Engineer: The target is an HTH arsR-type domain-containing protein: MPETEHGRIGADAVAASEDSMPDWIDVFALCADATRMKILIAMHAAPDSSVSQLAAATSLGANTVTQALATLYKAGVVDVRADGRYRRWILTHPDVHRLLHQMQAPHSALHPEHHEP

The starting antibody Fv is: VH: EVQLVQSGAEVKKPGESLKISCKGSGYIFALFNIAWVRQMPGKGLEWMGMIFPVDGDTRYSPSFQGQVTISADKSITTAYLQWSSLKASDTAMYYCAREGFEDIPALDYWGQGTLVTVSS VL: DIVMTQTPLSSPVTLGQPASISCRSSQSLLNKDGDTLLSWLQQRPGQPPRLLIYKVSNRFSGVPDRFSGSGAGTDFTLKISRVEAEDVGVYYCMQGGQLPDTFGGGTKVEIK

Predicted starting complex, target first:
Amino acid sequence: MPETEHGRIGADAVAASEDSMPDWIDVFALCADATRMKILIAMHAAPDSSVSQLAAATSLGANTVTQALATLYKAGVVDVRADGRYRRWILTHPDVHRLLHQMQAPHSALHPEHHEP
Amino acid sequence: EVQLVQSGAEVKKPGESLKISCKGSGYIFALFNIAWVRQMPGKGLEWMGMIFPVDGDTRYSPSFQGQVTISADKSITTAYLQWSSLKASDTAMYYCAREGFEDIPALDYWGQGTLVTVSS
Amino acid sequence: DIVMTQTPLSSPVTLGQPASISCRSSQSLLNKDGDTLLSWLQQRPGQPPRLLIYKVSNRFSGVPDRFSGSGAGTDFTLKISRVEAEDVGVYYCMQGGQLPDTFGGGTKVEIK
Repeated sequence: MPETEHGRIGADAVAASEDSMPDWIDVFALCADATRMKILIAMHAAPDSSVSQLAAATSLGANTVTQALATLYKAGVVDVRADGRYRRWILTHPDVHRLLHQMQAPHSALHPEHHEP
Repeated sequence: EVQLVQSGAEVKKPGESLKISCKGSGYIFALFNIAWVRQMPGKGLEWMGMIFPVDGDTRYSPSFQGQVTISADKSITTAYLQWSSLKASDTAMYYCAREGFEDIPALDYWGQGTLVTVSS
Repeated sequence: DIVMTQTPLSSPVTLGQPASISCRSSQSLLNKDGDTLLSWLQQRPGQPPRLLIYKVSNRFSGVPDRFSGSGAGTDFTLKISRVEAEDVGVYYCMQGGQLPDTFGGGTKVEIK
């Protein structure tokens, strides 16, 4: 393969990604925080968690969990419903959900048909 | 700072409708329950019900079920208490209060109150 | 509905002396996390209520440390260690353990 064909293949890949790239940048920016990542990991493993359950799972203070959940809610990553006095939190962002799934199954890169060309 | 600002005092006649408001500021309004509390002249406090503005889930005390409507408009950070037909026995002070999250599961901030007087 | 019974109805107190207010619930106030959802409110004359204590014993932000809450089971106590003039008002216990939320009947604290 000529050197100019490597450059063209790369440019084509960048162009093909333009529509999805801003959304992925936003996802990575939200995940680039240890507190938010801990909470997202706990929520992924245990949907419908309350603030107190998330605080216990992450070893964070309830105020810290509440502030992080508010940030994630504003960003459209999580949603919440009433359950009497409790708030039940769930992940609603499909890309964040998929990312967390792959993180929690690190051997998932072992696709049976994953081949290096 | 967290603030709840209620609409002004009302003087009404029996049979009239009324909608009073509670505007929240200084916090993410949609994420906190808003409760309504009645205090009849010279009496104690009575919990009327609450709303969770995110999903509109509304809970009423049995004593007030069917007597009032609680609603919210999260786009203008406002909760409402509404009567379709006022009675003289509805004369009271009405407070809105915010319920904290599970870290402070209590009515942590209160509005200034709206006095409703219903008389012929 | 959970009935909240407060005693005394009135508590006249000499300035600088302690005051103690009792609240009893008709049933447990535990939630699913094992927290006891009992709070105390103060209503000064002509003012809205304000939160003093939540979850039995936790002071809310800005509440002086002369206010303390205690209790176990269905019996709860609010104490003011040294009553000041601004402590005059009516004090309410409130439960959030079961809907509908309910209040005690109130205790008037006044200076004698």

Analyst: Every structure and outcome here is computed, and none comes from a measurement.

Engineer: Numbering sequentially along each chain, what does VH V54A do in the first round?

Analyst: Predicted affinity rises, making this the running best. Valine in CDR-H2 rests against target Y73 and V80. Alanine hardly reaches them, but VH A30 now meets Y73, so the smaller side chain may let neighbouring CDR-H1 settle closer.

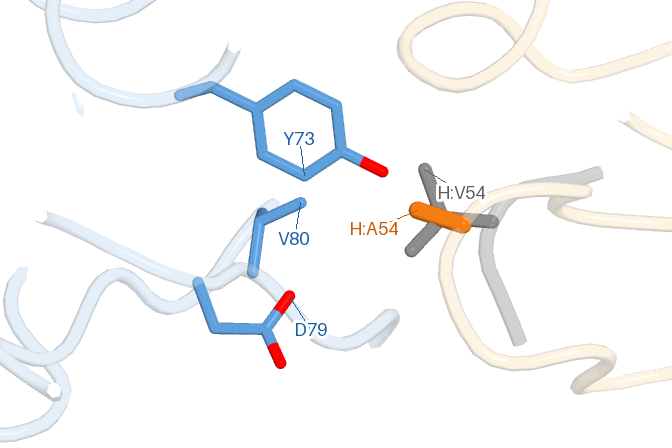
VH V54A beside target Y73, D79 and V80, with the old side chain gray, the new one orange and target residues blue. Each close-up shows one of several predicted models, with close polar atoms joined by dashes; the description keeps to bonds found in a majority of the models.

Engineer: What about VH F52W with VH P105Y?

Analyst: Predicted affinity falls sharply, and both are dropped. VH F52 in CDR-H2 lies against target strand residues V80, R81, A82 and R87, while VH P105 in CDR-H3 has no consistent contact. The variant cannot be placed reliably on the target, so contacts cannot explain the loss, and either substitution could be responsible.

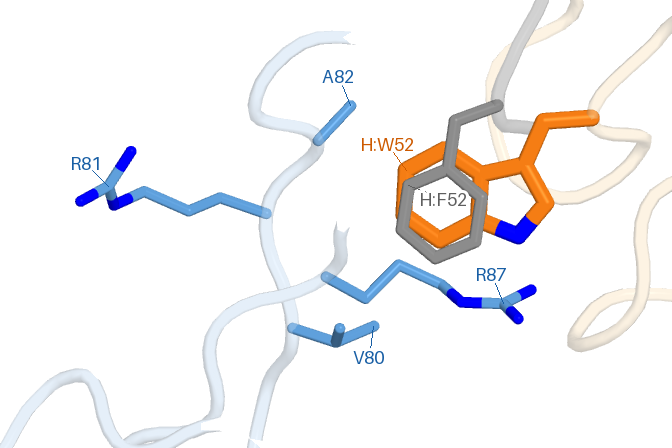
VH F52W with target V80, R81, A82 and R87.

Engineer: How does VH I28T fare alongside VL K32L?

Analyst: The pair gives a better predicted binder and is carried forward. In CDR-H1, position 28 shifts its contact from target A70 to K74. In CDR-L1, leucine stays against target Y86, though a backbone hydrogen bond goes, and it removes a positive charge near target R88. Less repulsion plausibly helps, but neither substitution is tested alone.

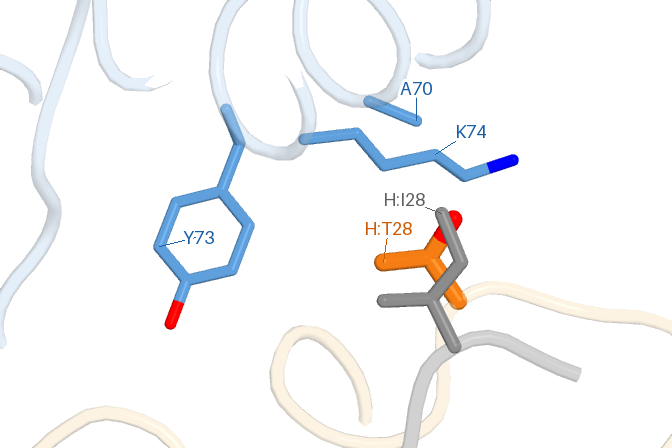
VH I28T with target A70, Y73 and K74.

Engineer: And VH A30P together with VH F101D?

Analyst: Predicted affinity is about level, so the running best stands. Proline keeps alanine's contact with target Y73. In CDR-H3, phenylalanine touches target V51, T66, R87 and W89, whereas aspartate touches only T66 and hydrogen-bonds to it. That bond may offset the lost packing, though the pairing obscures individual effects.

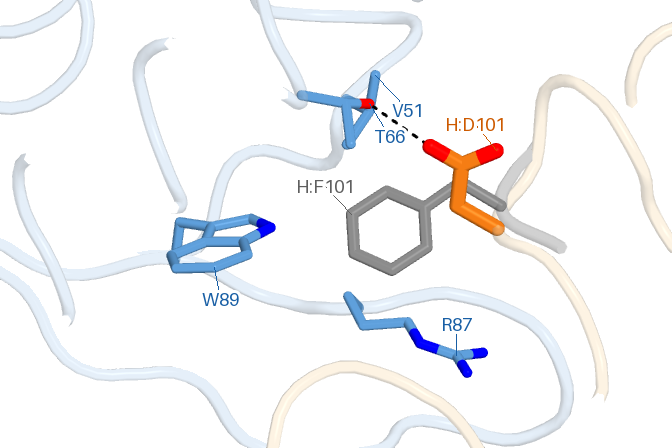
VH F101D with target V51, T66, R87 and W89.

Engineer: What comes of VH F52N plus VH D55E?

Analyst: This is a far poorer predicted binder, and neither is kept. The pair removes the ring lying on the target strands and lengthens the aspartate that touches target R81 and hydrogen-bonds to the A82 backbone. Either could matter, but the modelled complex is too uncertain to show what the new side chains do.

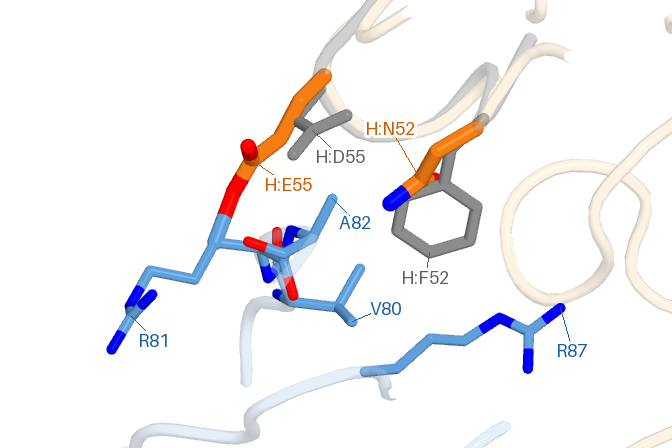
VH D55E and VH F52N with target V80, R81, A82 and R87.

Engineer: What does VH F52V do alone?

Analyst: Predicted affinity falls steeply, so phenylalanine stays. Valine only grazes target A82 and loses V80, R81 and R87. Nearby, VH D55 loses its hold on target R81 and A82, and VH D57 leaves A82. VH N33 gains a hydrogen bond to target R87, evidently too little to compensate. The ring seems to seat the surrounding loop as well as making its own contacts.

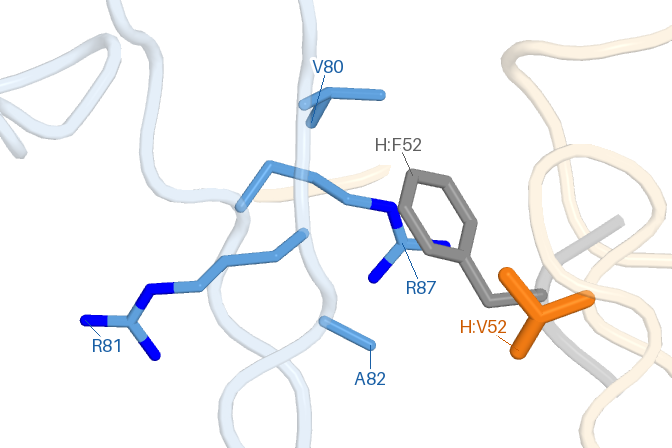
VH F52V with target V80, R81, A82 and R87.

Engineer: How does the round with VL D33F go?

Analyst: It yields a poorer predicted binder and is set aside. This CDR-L1 aspartate hydrogen-bonds to target S52 and Y86. Phenylalanine touches both, plus Q53, but its ring cannot make those bonds, and VH E102 loses contact with Y86. These hydroxyl-bearing target residues appear to prefer a polar partner here.

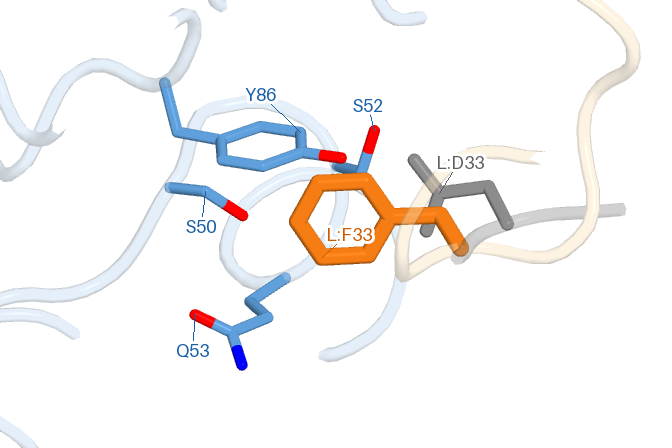
VL D33F with target S50, S52, Q53 and Y86.

Engineer: What happens with VH F52T?

Analyst: Predicted affinity falls, and the running best is unchanged. Of the ring's partners, threonine retains only target A82. VH N33 again bonds to target R87, but VH F101 loses target W89 and VH D103 loses target A62. The cost is smaller than with valine, yet neither short, branched side chain seems able to cover the strand surface.

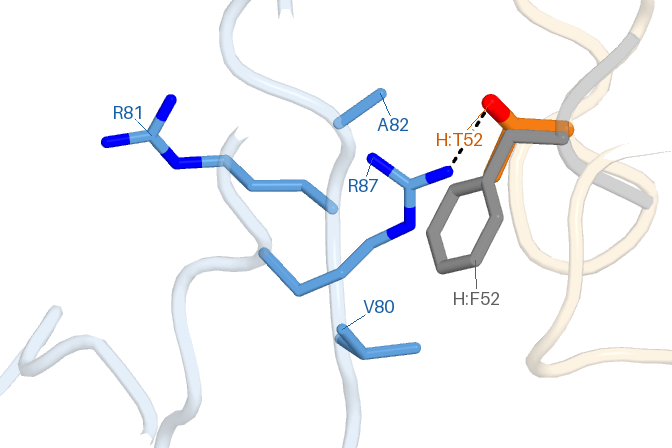
VH F52T with target V80, R81, A82 and R87.

Engineer: And VL L32M?

Analyst: Predicted affinity hardly moves, and leucine remains. Methionine only brushes target Y86, where leucine sits against it. VH E99 gains packing with target R85, while VH L31 loses its backbone hydrogen bond to target R87 and VH D103 leaves target A62. Close packing at VL 32 may therefore be dispensable.

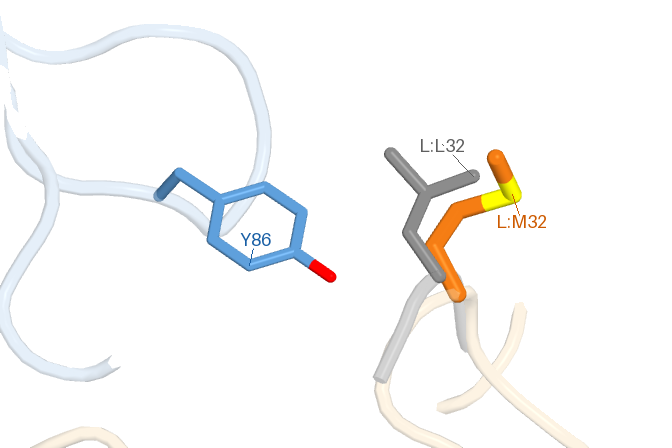
VL L32M with target Y86.

Engineer: What is the effect of VH E102I?

Analyst: The design is a comparable predicted binder and is not adopted. This CDR-H3 glutamate hydrogen-bonds to the backbone of target V51 and S52 and to the S52 side chain, and touches V51 and Y86. Isoleucine instead leans on target V51 and A62, and VH F101 loses target W89. Nonpolar contact may make up for the bonds, especially as taking a charged group out of water is costly.

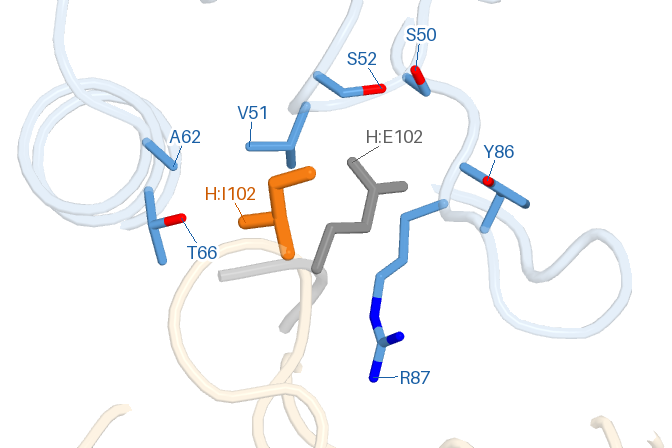
VH E102I with target S50, V51, S52, A62, T66, Y86 and R87.

Engineer: What about VH A54V combined with VL G96S?

Analyst: Predicted affinity falls, and both are discarded. Valine regains target Y73 and V80, but VH A30 loses Y73 and VH D55 loses target R81. In CDR-L3, glycine's backbone hydrogen bond to target R85 gives way to a faint serine contact, although VH M50 now meets R85. This agrees with the first round's preference for alanine, but serine may share the blame.

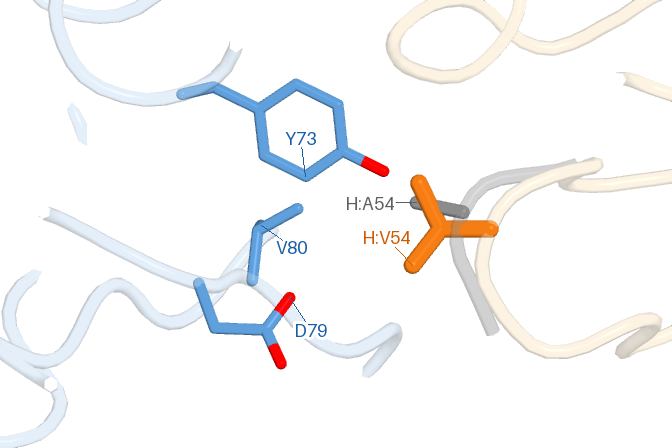
VH A54V with target Y73, D79 and V80.

Engineer: How does VH N33F fare?

Analyst: It is a better predicted binder and becomes the running best. Asparagine in CDR-H1 scarcely reaches target R87, whereas phenylalanine lies against A82, R85 and R87. VH E99 also gains packing with R85, and VH E102 forms a salt bridge with R87. The ring probably fills underused space, and aromatic faces pair well with arginine's long chain and flat charged tip.

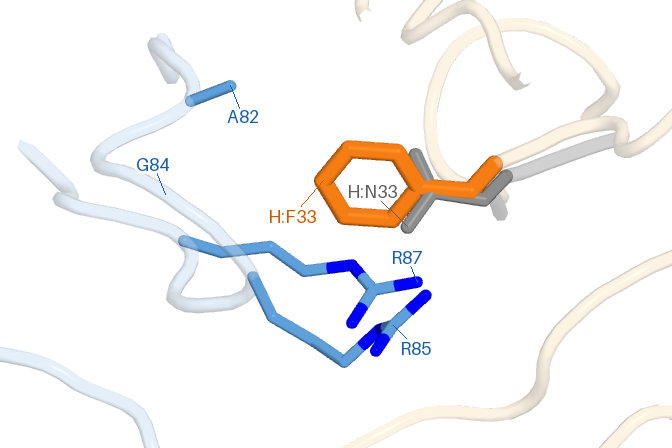
VH N33F with target A82, G84, R85 and R87.

Engineer: What do VH M50W and VH D55Y do together?

Analyst: They make a poorer predicted binder and are left behind. Tryptophan touches target R85, as methionine does. Tyrosine rests on target V80 and R81 but lacks aspartate's hydrogen bond to the A82 backbone. VH L31 gains target V80, while VH D57 loses A82 and VH E99 loses its packing with R85. Added bulk may unsettle CDR-H2, though this round cannot separate the two substitutions.

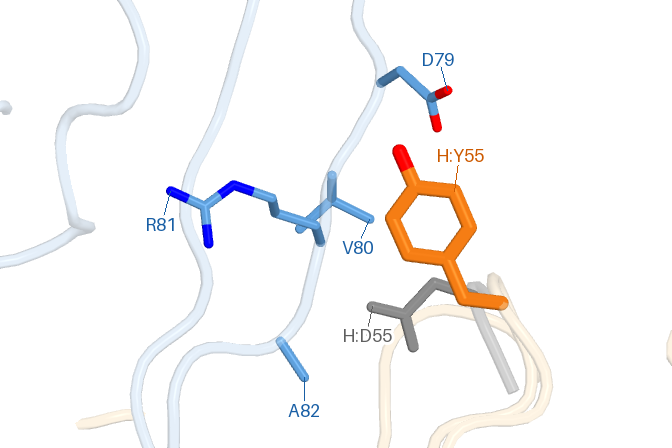
VH D55Y with target D79, V80, R81 and A82.

Engineer: And VH F33Q?

Analyst: Predicted affinity falls, so phenylalanine is retained. Glutamine makes only glancing contact with target A82, G84 and R87. VH E99 loses its packing with target R85, and VH E102 trades its salt bridge with R87 for hydrogen bonds to target S52. With both amides trailing phenylalanine, the ring's broad surface seems to matter more than length alone.

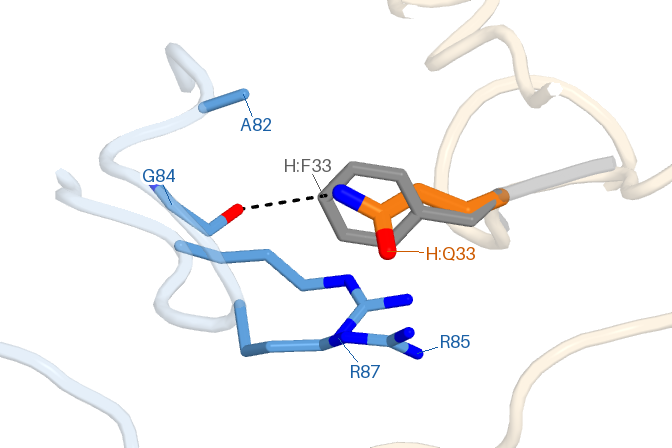
VH F33Q with target A82, G84, R85 and R87.

Engineer: What follows from VH D55W?

Analyst: The result is a far poorer predicted binder, and aspartate stays. Tryptophan hydrogen-bonds to the backbone of target V80 instead of A82 and gives up R81. VH F52 also loses R81, and the salt bridge from VH E102 to target R87 disappears. A compact hydrogen-bond acceptor apparently suits this strand better than a bulky donor.

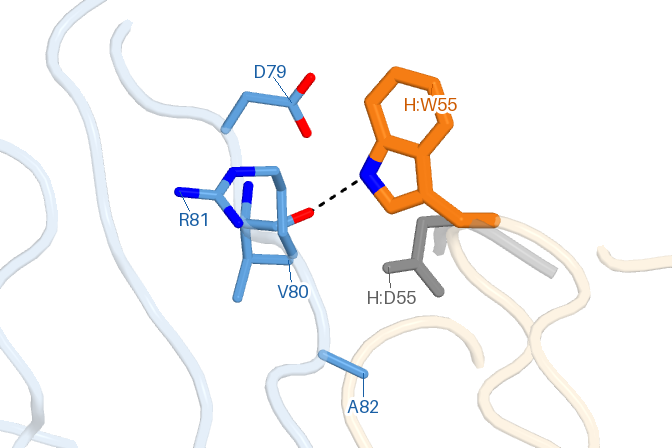
VH D55W with target D79, V80, R81 and A82.

Engineer: How about VH F101Q?

Analyst: Predicted affinity is essentially unchanged, as is the running best. Glutamine keeps target T66 and R87 but loses V51 and W89, and both VH E102 and VL D33 lose packing with target Y86. The contacts do not explain why this costs so little, but together with the aspartate variant it suggests that this ring is optional.

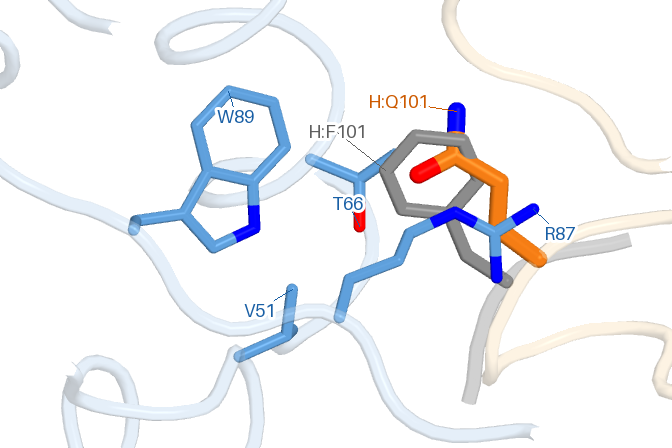
VH F101Q with target V51, T66, R87 and W89.

Engineer: What happens with VH E102R and VL L32E?

Analyst: Predicted affinity falls, and neither is carried forward. Arginine keeps target V51 but loses Y86 and the salt bridge with R87, and VH F101 loses V51. Glutamate at VL 32 only skims target Y86, without the backbone hydrogen bond that leucine makes in the running best. A positive charge near R87 may be unfavorable, but either substitution could account for the loss.

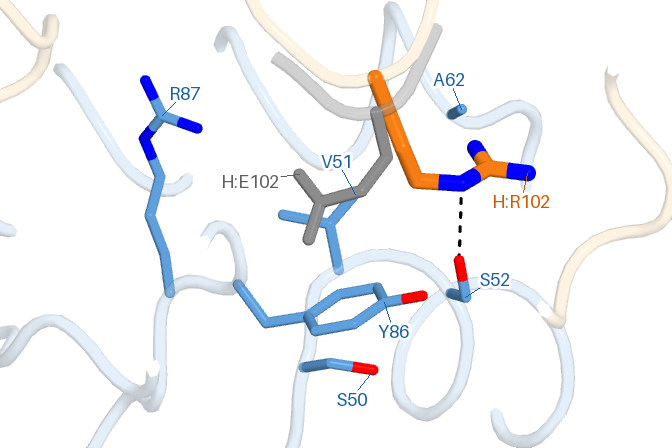
VH E102R with target S50, V51, S52, A62, Y86 and R87.

Engineer: Which design is best overall?

Analyst: The one carrying VH I28T, VH N33F, VH V54A and VL K32L. It is a far better predicted binder than the start, with a confidently modelled interface: VH: EVQLVQSGAEVKKPGESLKISCKGSGYTFALFFIAWVRQMPGKGLEWMGMIFPADGDTRYSPSFQGQVTISADKSITTAYLQWSSLKASDTAMYYCAREGFEDIPALDYWGQGTLVTVSS VL: DIVMTQTPLSSPVTLGQPASISCRSSQSLLNLDGDTLLSWLQQRPGQPPRLLIYKVSNRFSGVPDRFSGSGAGTDFTLKISRVEAEDVGVYYCMQGGQLPDTFGGGTKVEIK

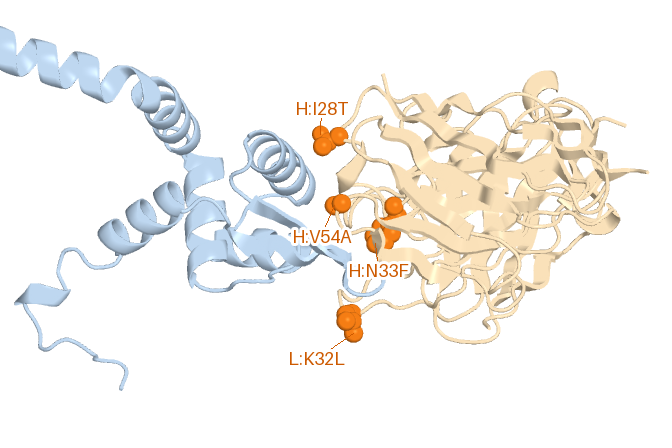
The whole final complex, with the target pale blue, the binder pale orange and side chains that differ from the start as orange spheres.

Engineer: What does this target want from a binder?

Analyst: The predictions favor phenylalanine at VH 52 and VH 33, together covering target V80, R81, A82, R85 and R87. They also favor aspartate at VH 55 for the target A82 backbone, aspartate at VL 33 beside target S52 and Y86, and alanine over valine at VH 54. Threonine at VH 28 and leucine at VL 32 help as a pair, and methionine, also uncharged, does about as well as that leucine. VH E99 and VL D101 form salt bridges with target R85, and VH L31 rests on target A70, Y73 and W89, though none of these is varied. VH 101 tolerates the polar side chains tried, and VH 102 accepts isoleucine.

The predictions argue against small side chains at VH 52, amides at VH 33, and aromatic rings at VH 55 or VL 33. Tryptophan at VH 52, arginine at VH 102 and glutamate at VL 32 also warrant caution, although that evidence comes only from paired substitutions.